Side-chain swaps in an antibody Fv against the penicillinase repressor

The starting design is an antibody Fv, a pair of heavy-chain and light-chain variable domains, modelled against the penicillinase repressor from Eubacteriales. All structures here are computed, and the effect of each sequence change is inferred from the predicted interface rather than measured. Residues are numbered sequentially along each chain, not by an antibody convention.

Target sequence: MLNTRELDILNILWNSGVPMTSSDIVNAGRGLSQSTVQAVLRKLLNANLVKVSGITHSGNVLSRQYEPEASSKNIILHQFLEDYRNFSNIISKEELLTSIVKLSEDSEKRKNEIKELKKVLANLEKGE

Starting design: VH: EVQLVESGGGLVQPGGSLRLSCAASGFIVSLNGMSWVRQAPGKGLEWVSVIIGFSLTHYADSVKGRFTISRHNSKNTLYLQMNSLRAEDTAVYYCARVKRSKFVWGQGTTVTVSS VL: DIVMTQSPSFLSASVGDRVTITCRASQGIGDYLAWYQQKPGKAPKLLIYAADKLASGVPSRFSGSGSGTEFTLTISSLQPEDFATYYCQQFYSPSNLTFGQGTKLEIK

The predicted pose of the binder on its target:
């Protein structure tokens, strides 16, 4: 299970669109210390949720650059699904789907999301 | 769909100031790397600035100290504050979202610095 | 800053020709490279990202290759609408997201 700081750093990496050093992550984050970022990156690296993508200059020193592993999306999704499974007798799949779609405040975006979800459901019905 | 619409360009005298805006729809500006790029008449593309996350900003040497990239989260809008403008800052200015080692571009707004 | 150098700066070719444009980085940048097409008066259009991945809606005659310091954009059979200027851009570090100087492609 990923804690809040691990999720925060993964989110920074996924949203940045570029490889980042630990100093870059500190500056992109809110309230993150260098020591916290380095400790979290070490843990995420050992768990194969991030990788070293290269080396660049950070000031006068060479520093590792990090990017997220694609598997980190799967771990985040799995963690969410385990939480949902524990509450599935209270929250139906229909209620969850409705709430997710309603997160989009833009009506045109919502219509497109519904259209794509219909395609997904149709494909699943074919017995994948 | 993703849209980026730049505005705020115009004619300005050397030494003047101008603020460009980039209104975004289809994604959340604060959750993305955002960039400005410019192109002087008849010239190539020149990267200007990037903002990532809360406070990570970088600038091209040609604009450092004079330009400031920022955003307004509730308006979902990216800004470029341009101070101490020079004739060589004359260009079309594009905003872009940084996504998986690529830009998604706006349409541009024109800045002309002339007396 | 990572300097991106394109060659040639100018290219003239006939419809149906195979065209290759090269982009060289001043240091290794992995596969953190994109290619763009720009027509006069228009915003740049993404062709290739991550060095070799074709962007959505881009014709299959466009392809990219390379890694590290040397990258190529190939148009396998040149079409009249491919008259444009082409740019590479590196995304190796957020401190500079620099472009090549461009390659102007004219159709004979």
């Amino acid at each position: 299970m990923l804690n809040t700081r691990e999720l925060d750093i993964l989110n920074i990496l996924w949203n940045s669109g570029v490889p980042m050093t630990s100093s870059d992550i500190v500056n992109a984050g809110r309230g993150l210390s260098q020591s916290t970022v380095q400790a979290v990156l070490r843990k995420l690296l050992n768990a194969n949720l991030v990788k070293v993508s290269g080396i660049t200059h950070s000031g006068n020193v060479l520093s590792r650059q990090y990017e997220p592993e694609a598997s980190s999306k799967n771990i985040i999704l799995h963690q969410f699904l385990e939480d949902y499974r524990n509450f599935s007798n209270i929250i139906s799949k229909e209620e969850l789907l409705t709430s997710i779609v309603k997160l989009s405040e833009d009506s045109e975006k919502r219509k497109n999301e519904i259209k794509e979800l219909k395609k997904v459901l149709a494909n699943l019905e074919k017995g994948e | 769909e993703v849209q980026l619409v730049e505005s705020g360009g115009g004619l300005v005298q050397p030494g003047g100031s101008l603020r460009l805006s980039c209104a975004a729809s289809g994604f959340i500006v604060s959750l993305n790397g955002m960039s400005w790029v410019r192109q002087a008449p008849g010239k190539g593309l020149e990267w200007v600035s990037v903002i990532i996350g809360f406070s990570l900003t970088h600038y091209a040497d040609s604009v450092k100290g004079r330009f400031t990239i920022s955003r307004h989260n509730s308006k979902n809008t990216l800004y470029l504050q341009m101070n101490s403008l020079r004739a060589e800052d004359t260009a079309v200015y594009y905003c872009a979202r940084v996504k998986r080692s690529k830009f998604v571009w706006g349409q541009g707004t024109t800045v002309t610095v002339s007396s | 800053d990572i300097v991106m150098t394109q060659s040639p700066s100018f290219l003239s070719a006939s419809v149906g020709d195979r065209v290759t444009i090269t982009c060289r980085a001043s240091q290794g940048i992995g596969d953190y490279l994109a290619w763009y097409q720009q027509k006069p008066g228009k915003a740049p259009k993404l062709l290739i990202y991550a060095a070799d991945k074709l962007a959505s809606g881009v014709p299959s005659r466009f392809s990219g290759s390379g890694s590290g310091t040397e990258f190529t954009l190939t148009i396998s059979s040149l079409q009249p609408e491919d008259f444009a200027t082409y740019y590479c851009q590196q995304f190796y570090s957020p401190s500079n997201l620099t472009f090549g100087q461009g390659t102007k492609l004219e159709i004979k």

The heavy chain lies along the target from N15 to R30, a stretch of helix and loop, and relies heavily on hydrogen bonds between backbones. Heavy-chain G33 in CDR-H1 pairs with target N15, and heavy-chain S101 in CDR-H3 with target G17. In CDR-H2, heavy-chain F54 pairs with target A28, and heavy-chain S55 and L56 with target N27. The light chain reaches the target's strands, where light-chain Y32 hydrogen bonds to E67 and light-chain Y92 to I55 and Q65. Light-chain P94 rests on target V18. Each step below is made on the current lead, the best design up to that point, and is compared with it.

The first step is heavy-chain N32K, and predicted binding of the target improves. The original asparagine, in CDR-H1, only grazes target N15, whereas the lysine packs against it and forms a hydrogen bond. A longer, flexible side chain with a donor at its tip probably reaches this amide more easily. Nearby, heavy-chain L31, I52 and F54 gain packing on target N15, M20 and G29 respectively, while heavy-chain S55 loses its backbone pairing with N27. This variant becomes the current lead.

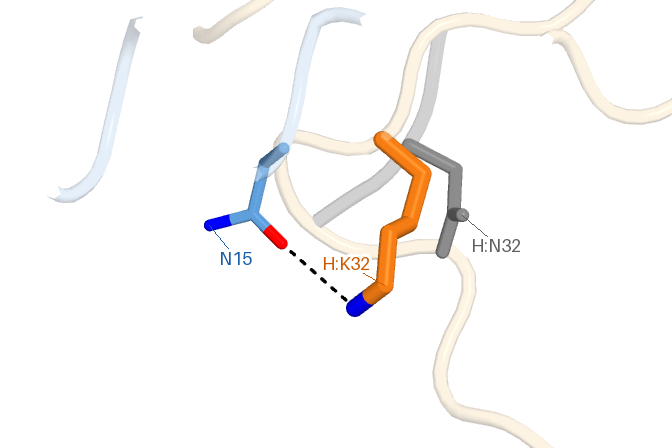
Heavy-chain N32K beside target N15, with the old side chain in gray, the new one in orange and the target in blue. Each close-up shows one of several predicted models, with close polar atoms joined by dashes; the discussion ignores those that don't recur across predictions.

The model indicates that light-chain Y32H strengthens the interface. The CDR-L1 tyrosine packs on target P19, S53 and E67 and hydrogen bonds to E67. Histidine keeps the P19 packing and the hydrogen bond but gives up the rest, so a compact polar ring appears to be sufficient. The backbone of heavy-chain G26 gains a hydrogen bond to target D106, while heavy-chain L31 loses its packing on N15 and heavy-chain K32 its bond to that residue. These mixed changes do not clearly explain the gain. The swap is carried forward.

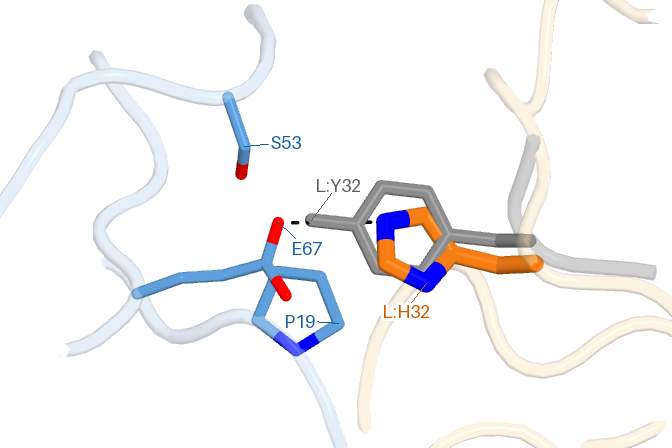
Light-chain Y32H with target P19, S53 and E67.

The light-chain Y92R + P94S variant is predicted to keep about the same affinity. In CDR-L3, arginine preserves the tyrosine's hydrogen bond to the backbone of target I55, and its own backbone still bonds to Q65, but the side-chain bond and packing on Q65 disappear. Serine only brushes target V18 and D24, on which the proline packs. Elsewhere, heavy-chain K32 and S55 recover their lost bonds and heavy-chain G26 loses its bond to D106. Gains and losses may cancel, and neither swap is kept.

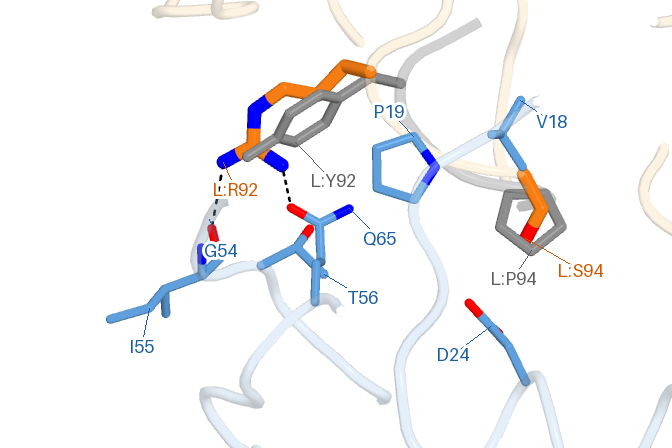
Light-chain Y92R + P94S with target V18, P19, D24, I55 and Q65.

With heavy-chain F54H, the Fv is expected to bind about as well as the current lead. Like phenylalanine, histidine pairs with the backbone of target A28 and packs on G29 and R30, and it adds a hydrogen bond to R30. Heavy-chain L31 and K32 also regain their packing and hydrogen bond on target N15. Either ring evidently fits against this loop, but the extra bonds bring no clear benefit, and the current lead stands.

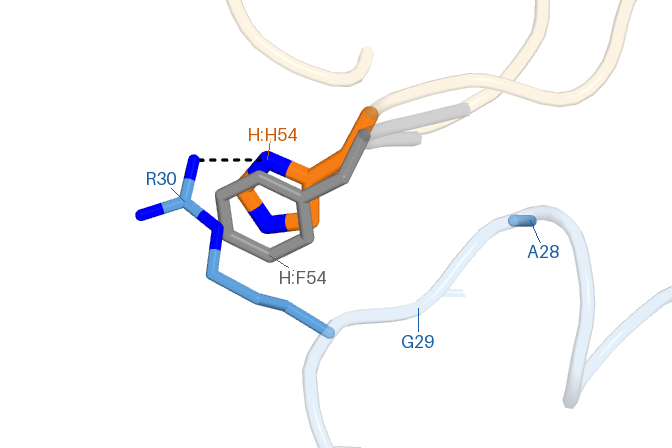
Heavy-chain F54H with target A28, G29 and R30.

Computed binding improves after light-chain Y92F. Removing the hydroxyl costs the side-chain hydrogen bonds to target I55 and Q65. The ring still packs on Q65, however, and now packs on I55 as well, while the backbone bond to Q65 remains. Heavy-chain K32 again bonds to target N15. This patch of strand seems to suit a nonpolar ring, perhaps because a hydroxyl must shed water to bond there and gains little overall. The variant becomes the current lead.

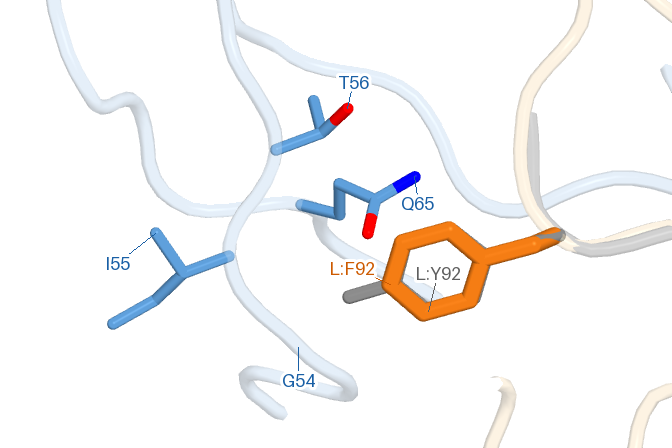
Light-chain Y92F with target G54, I55, T56 and Q65.

According to the model, heavy-chain L56I weakens the interface severely. Leucine packs on target D24, N27 and A28 while its backbone pairs with N27. With isoleucine, the complex has no reliable predicted arrangement, so there are no new contacts to examine. The two residues are equal in size, but isoleucine branches next to the backbone, which could disturb both the fit against the helix and the pairing. Leucine stays.

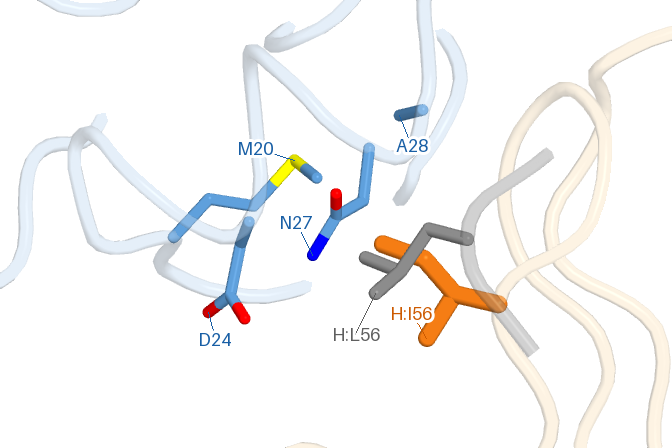
Heavy-chain L56I with target M20, D24, N27 and A28.

The variant carrying heavy-chain G33N + light-chain H32P loses a great deal of predicted affinity, and the model cannot place it with confidence. The glycine pairs with the backbone of target N15, where an added side chain might cause crowding. The histidine packs on target P19 and bonds to E67, a bond that proline cannot supply. Either swap could be responsible, and both are discarded.

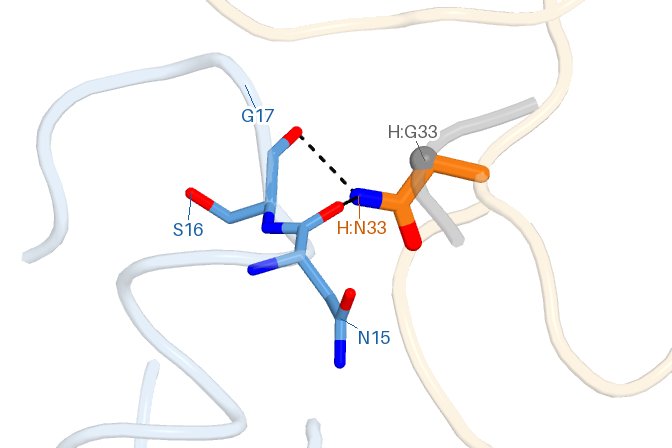
Heavy-chain G33N with target N15, S16 and G17.

With heavy-chain K32Y, the Fv is predicted to bind worse. The tyrosine makes only glancing contact with target N15, in place of the lysine's hydrogen bond and packing. Heavy-chain I52 and F54 also lose their packing on target M20 and G29, although heavy-chain S55 and S101 regain backbone pairings. A rigid ring presumably cannot follow the lysine's path to N15, and the swap is not kept.

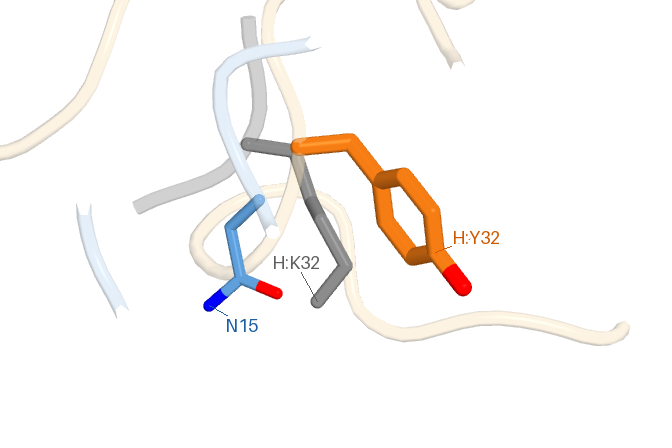
Heavy-chain K32Y beside target N15.

Modelled binding deteriorates after heavy-chain G26E + K99T. The glycine lies at the edge of the interface near target K109, but the glutamate ends up close to target D106, where like charges would repel. In CDR-H3, threonine has as little contact with target G17 as lysine does. Heavy-chain packing on target N15, M20 and G29 also thins. Repulsion is a plausible cause, though the two swaps cannot be separated, and the current lead is unchanged.

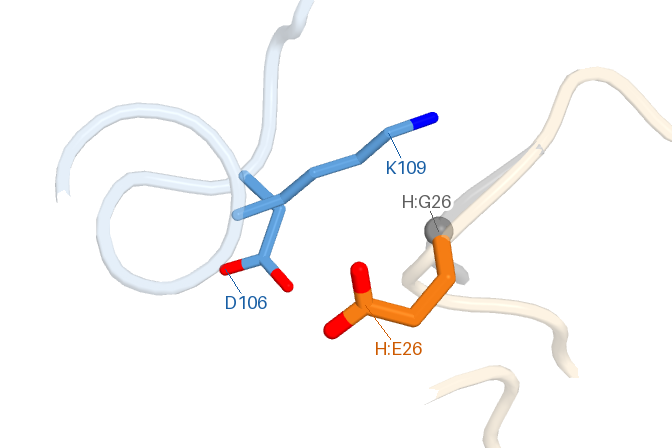
Heavy-chain G26E with target D106 and K109.

The model has heavy-chain G26N + G53P weakening the interface sharply, leaving no dependable placement on the target. The two glycines make only marginal contact, with target K109 and A28 respectively. Heavy-chain G53, however, directly precedes the CDR-H2 residues that pair with the target backbone, and proline could force that turn out of shape. The pair does not establish which swap is at fault, and neither is retained.

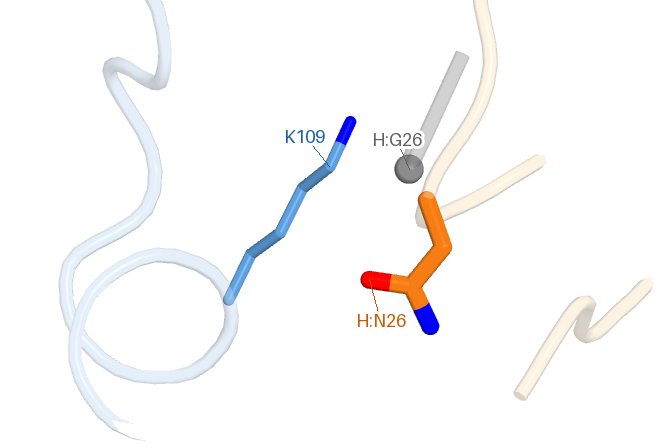
Heavy-chain G26N near target K109.

The heavy-chain G33L variant suffers a large loss of predicted affinity. The backbone pairing with target N15 survives, and leucine adds packing on target S16 and V18, so the contacts alone do not explain the result. One reading, consistent with the earlier asparagine variant, is that the chains approach too closely here to accept a side chain without strain. Glycine stays.

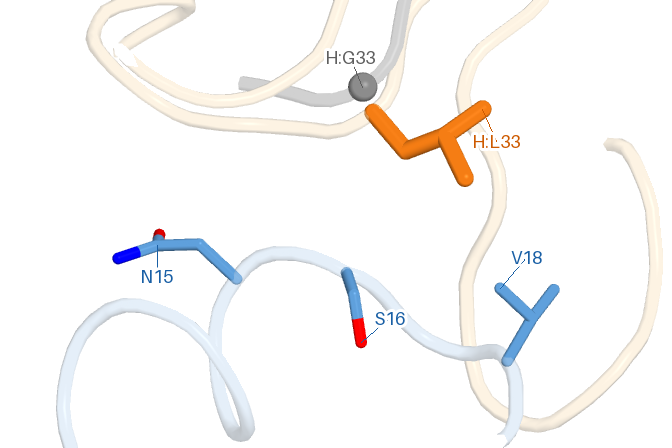
Heavy-chain G33L with target N15, S16 and V18.

With heavy-chain G53V, the Fv is expected to bind far worse. Glycine scarcely meets target A28, yet replacing it with valine is enough to leave the complex without a credible arrangement. Its value probably lies in its small size, or in backbone angles that other residues adopt poorly. The swap is dropped.

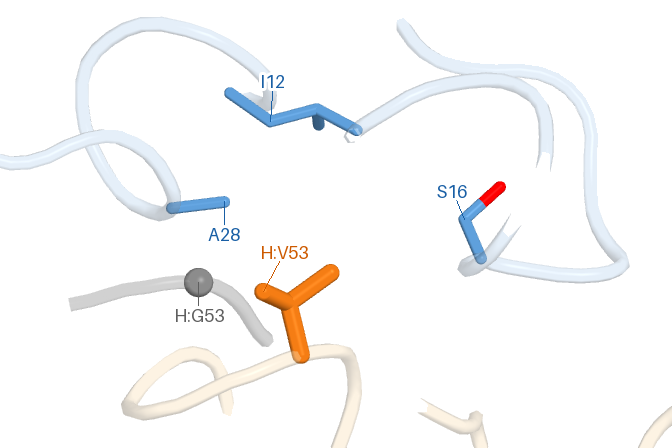
Heavy-chain G53V with target I12, S16 and A28.

Predicted binding deteriorates greatly after heavy-chain G33R + V98L, and the model again settles on no trustworthy complex. The glycine pairs with target N15 and the valine packs on target G17, so both swaps add bulk against the same short segment. The result agrees with the other replacements of heavy-chain G33, but says little about V98L on its own. Neither is kept.

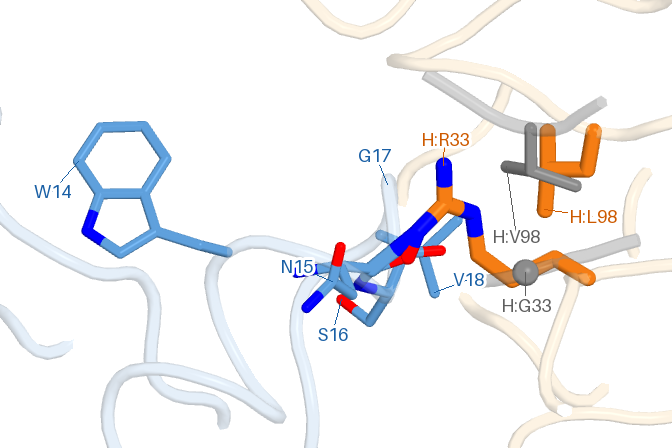
Heavy-chain G33R + V98L with target W14, N15, S16, G17 and V18.

In the model, heavy-chain K32P weakens the interface drastically. Proline loses the lysine's bond and packing on target N15, and heavy-chain F54 and light-chain P94 lose packing on target G29 and D24. Tyrosine also fails to engage N15 but costs less, which suggests that proline additionally constrains the backbone beside heavy-chain G33. Lysine is retained.

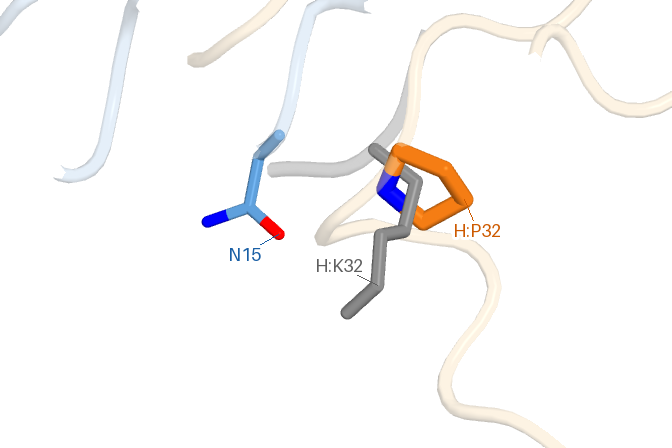
Heavy-chain K32P beside target N15.

The heavy-chain F54Y + H58Y variant gains predicted affinity. Heavy-chain Y54 keeps the pairing with target A28 and the packing on G29 and R30, and adds a hydrogen bond to R30. Heavy-chain H58 has no consistent target contact, whereas the longer tyrosine hydrogen bonds to target D24, on which light-chain P94 no longer packs. The new bond to D24 may matter, since F54H bonds to R30 without clear benefit, but neither tyrosine is tested alone. Both enter the current lead.

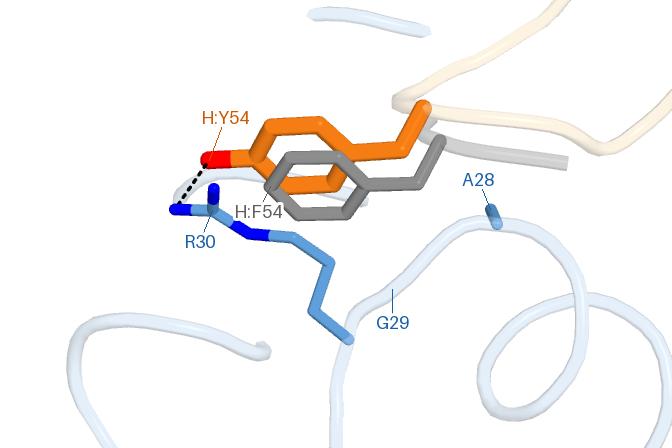
Heavy-chain F54Y with target A28, G29 and R30.

With heavy-chain Y54D, computed binding is worse. Aspartate forms a salt bridge with target R30 and keeps both the packing on it and the pairing with A28, but it loses the packing on G29. A ring spanning this loop appears to be worth more than a complementary charge, possibly because water competes for the salt bridge. Tyrosine stays.

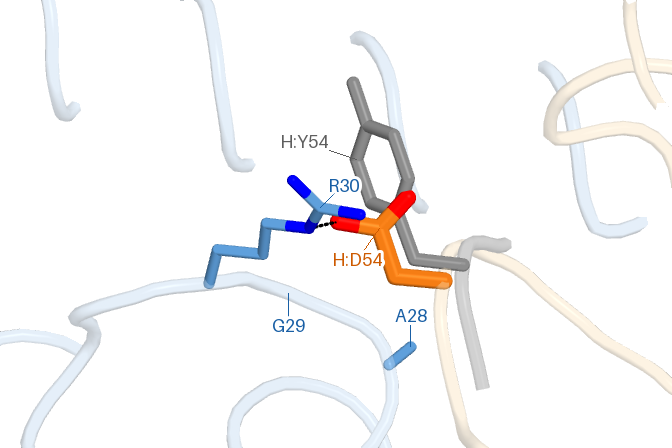
Heavy-chain Y54D with target A28, G29 and R30.

Predicted binding deteriorates steeply after heavy-chain G53W + Y54W. Heavy-chain W53 packs widely, on target N11, I12, N15 and A28, while heavy-chain W54 loses the G29 packing and the hydrogen bond to R30. Heavy-chain S55 gains bonds to the backbone of target A28, but heavy-chain L56 loses its pairing with N27 and heavy-chain L31 its packing on N15. The added bulk seems to displace CDR-H2, in keeping with G53V, although either tryptophan may contribute. Both are discarded.

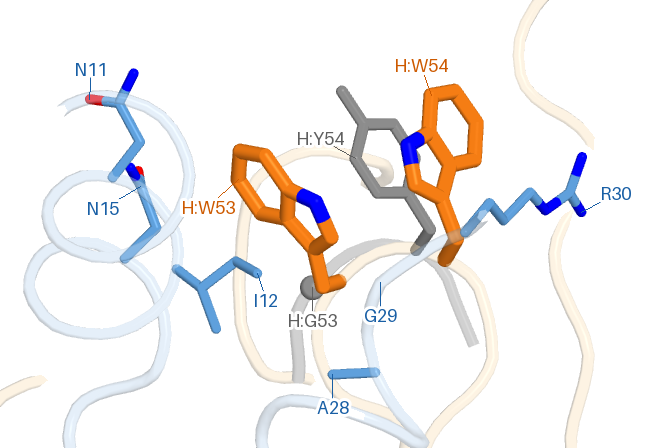
Heavy-chain G53W + Y54W with target N11, I12, N15, A28, G29 and R30.

The best design overall therefore carries heavy-chain N32K + F54Y + H58Y and light-chain Y32H + Y92F. It is predicted to bind far better than the starting design, though confidence in its modelled interface is only moderate.

Final design: VH: EVQLVESGGGLVQPGGSLRLSCAASGFIVSLKGMSWVRQAPGKGLEWVSVIIGYSLTYYADSVKGRFTISRHNSKNTLYLQMNSLRAEDTAVYYCARVKRSKFVWGQGTTVTVSS VL: DIVMTQSPSFLSASVGDRVTITCRASQGIGDHLAWYQQKPGKAPKLLIYAADKLASGVPSRFSGSGSGTEFTLTISSLQPEDFATYYCQQFFSPSNLTFGQGTKLEIK

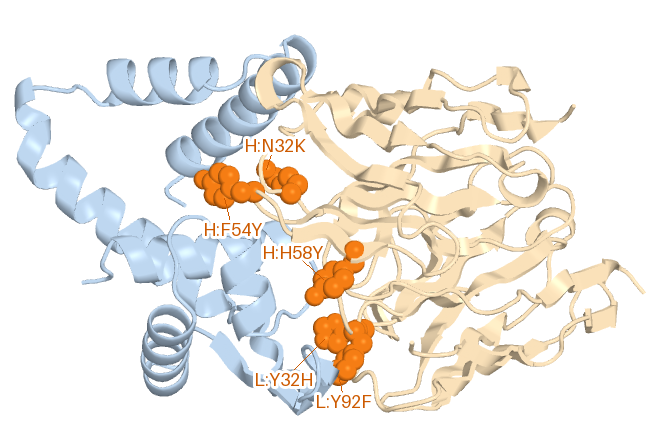
The final complex, with the target in pale blue, the binder in pale orange and the side chains that differ from the start as orange spheres.

The predictions favor a binder that pairs closely with the target backbone at N15, N27 and A28, with glycines at heavy-chain positions 33 and 53 and leucine at 56. Around that core, they favor a long, flexible donor, lysine, at heavy-chain 32 for target N15, and a ring at heavy-chain 54 across target G29 and R30. Tyrosine at 54 does best when accompanied by a tyrosine at heavy-chain 58 that reaches target D24. On the light chain, they favor a compact polar ring at 32 for target P19 and E67, and a nonpolar ring at 92 against target I55 and Q65.

They weigh against side chains on either core glycine, isoleucine at heavy-chain 56, proline or tyrosine at heavy-chain 32, and trading the ring at heavy-chain 54 for an acid. With less certainty, they also disfavor negative charge near target D106. On this target, additional contacts appear to help only when the close fit between backbones is left undisturbed.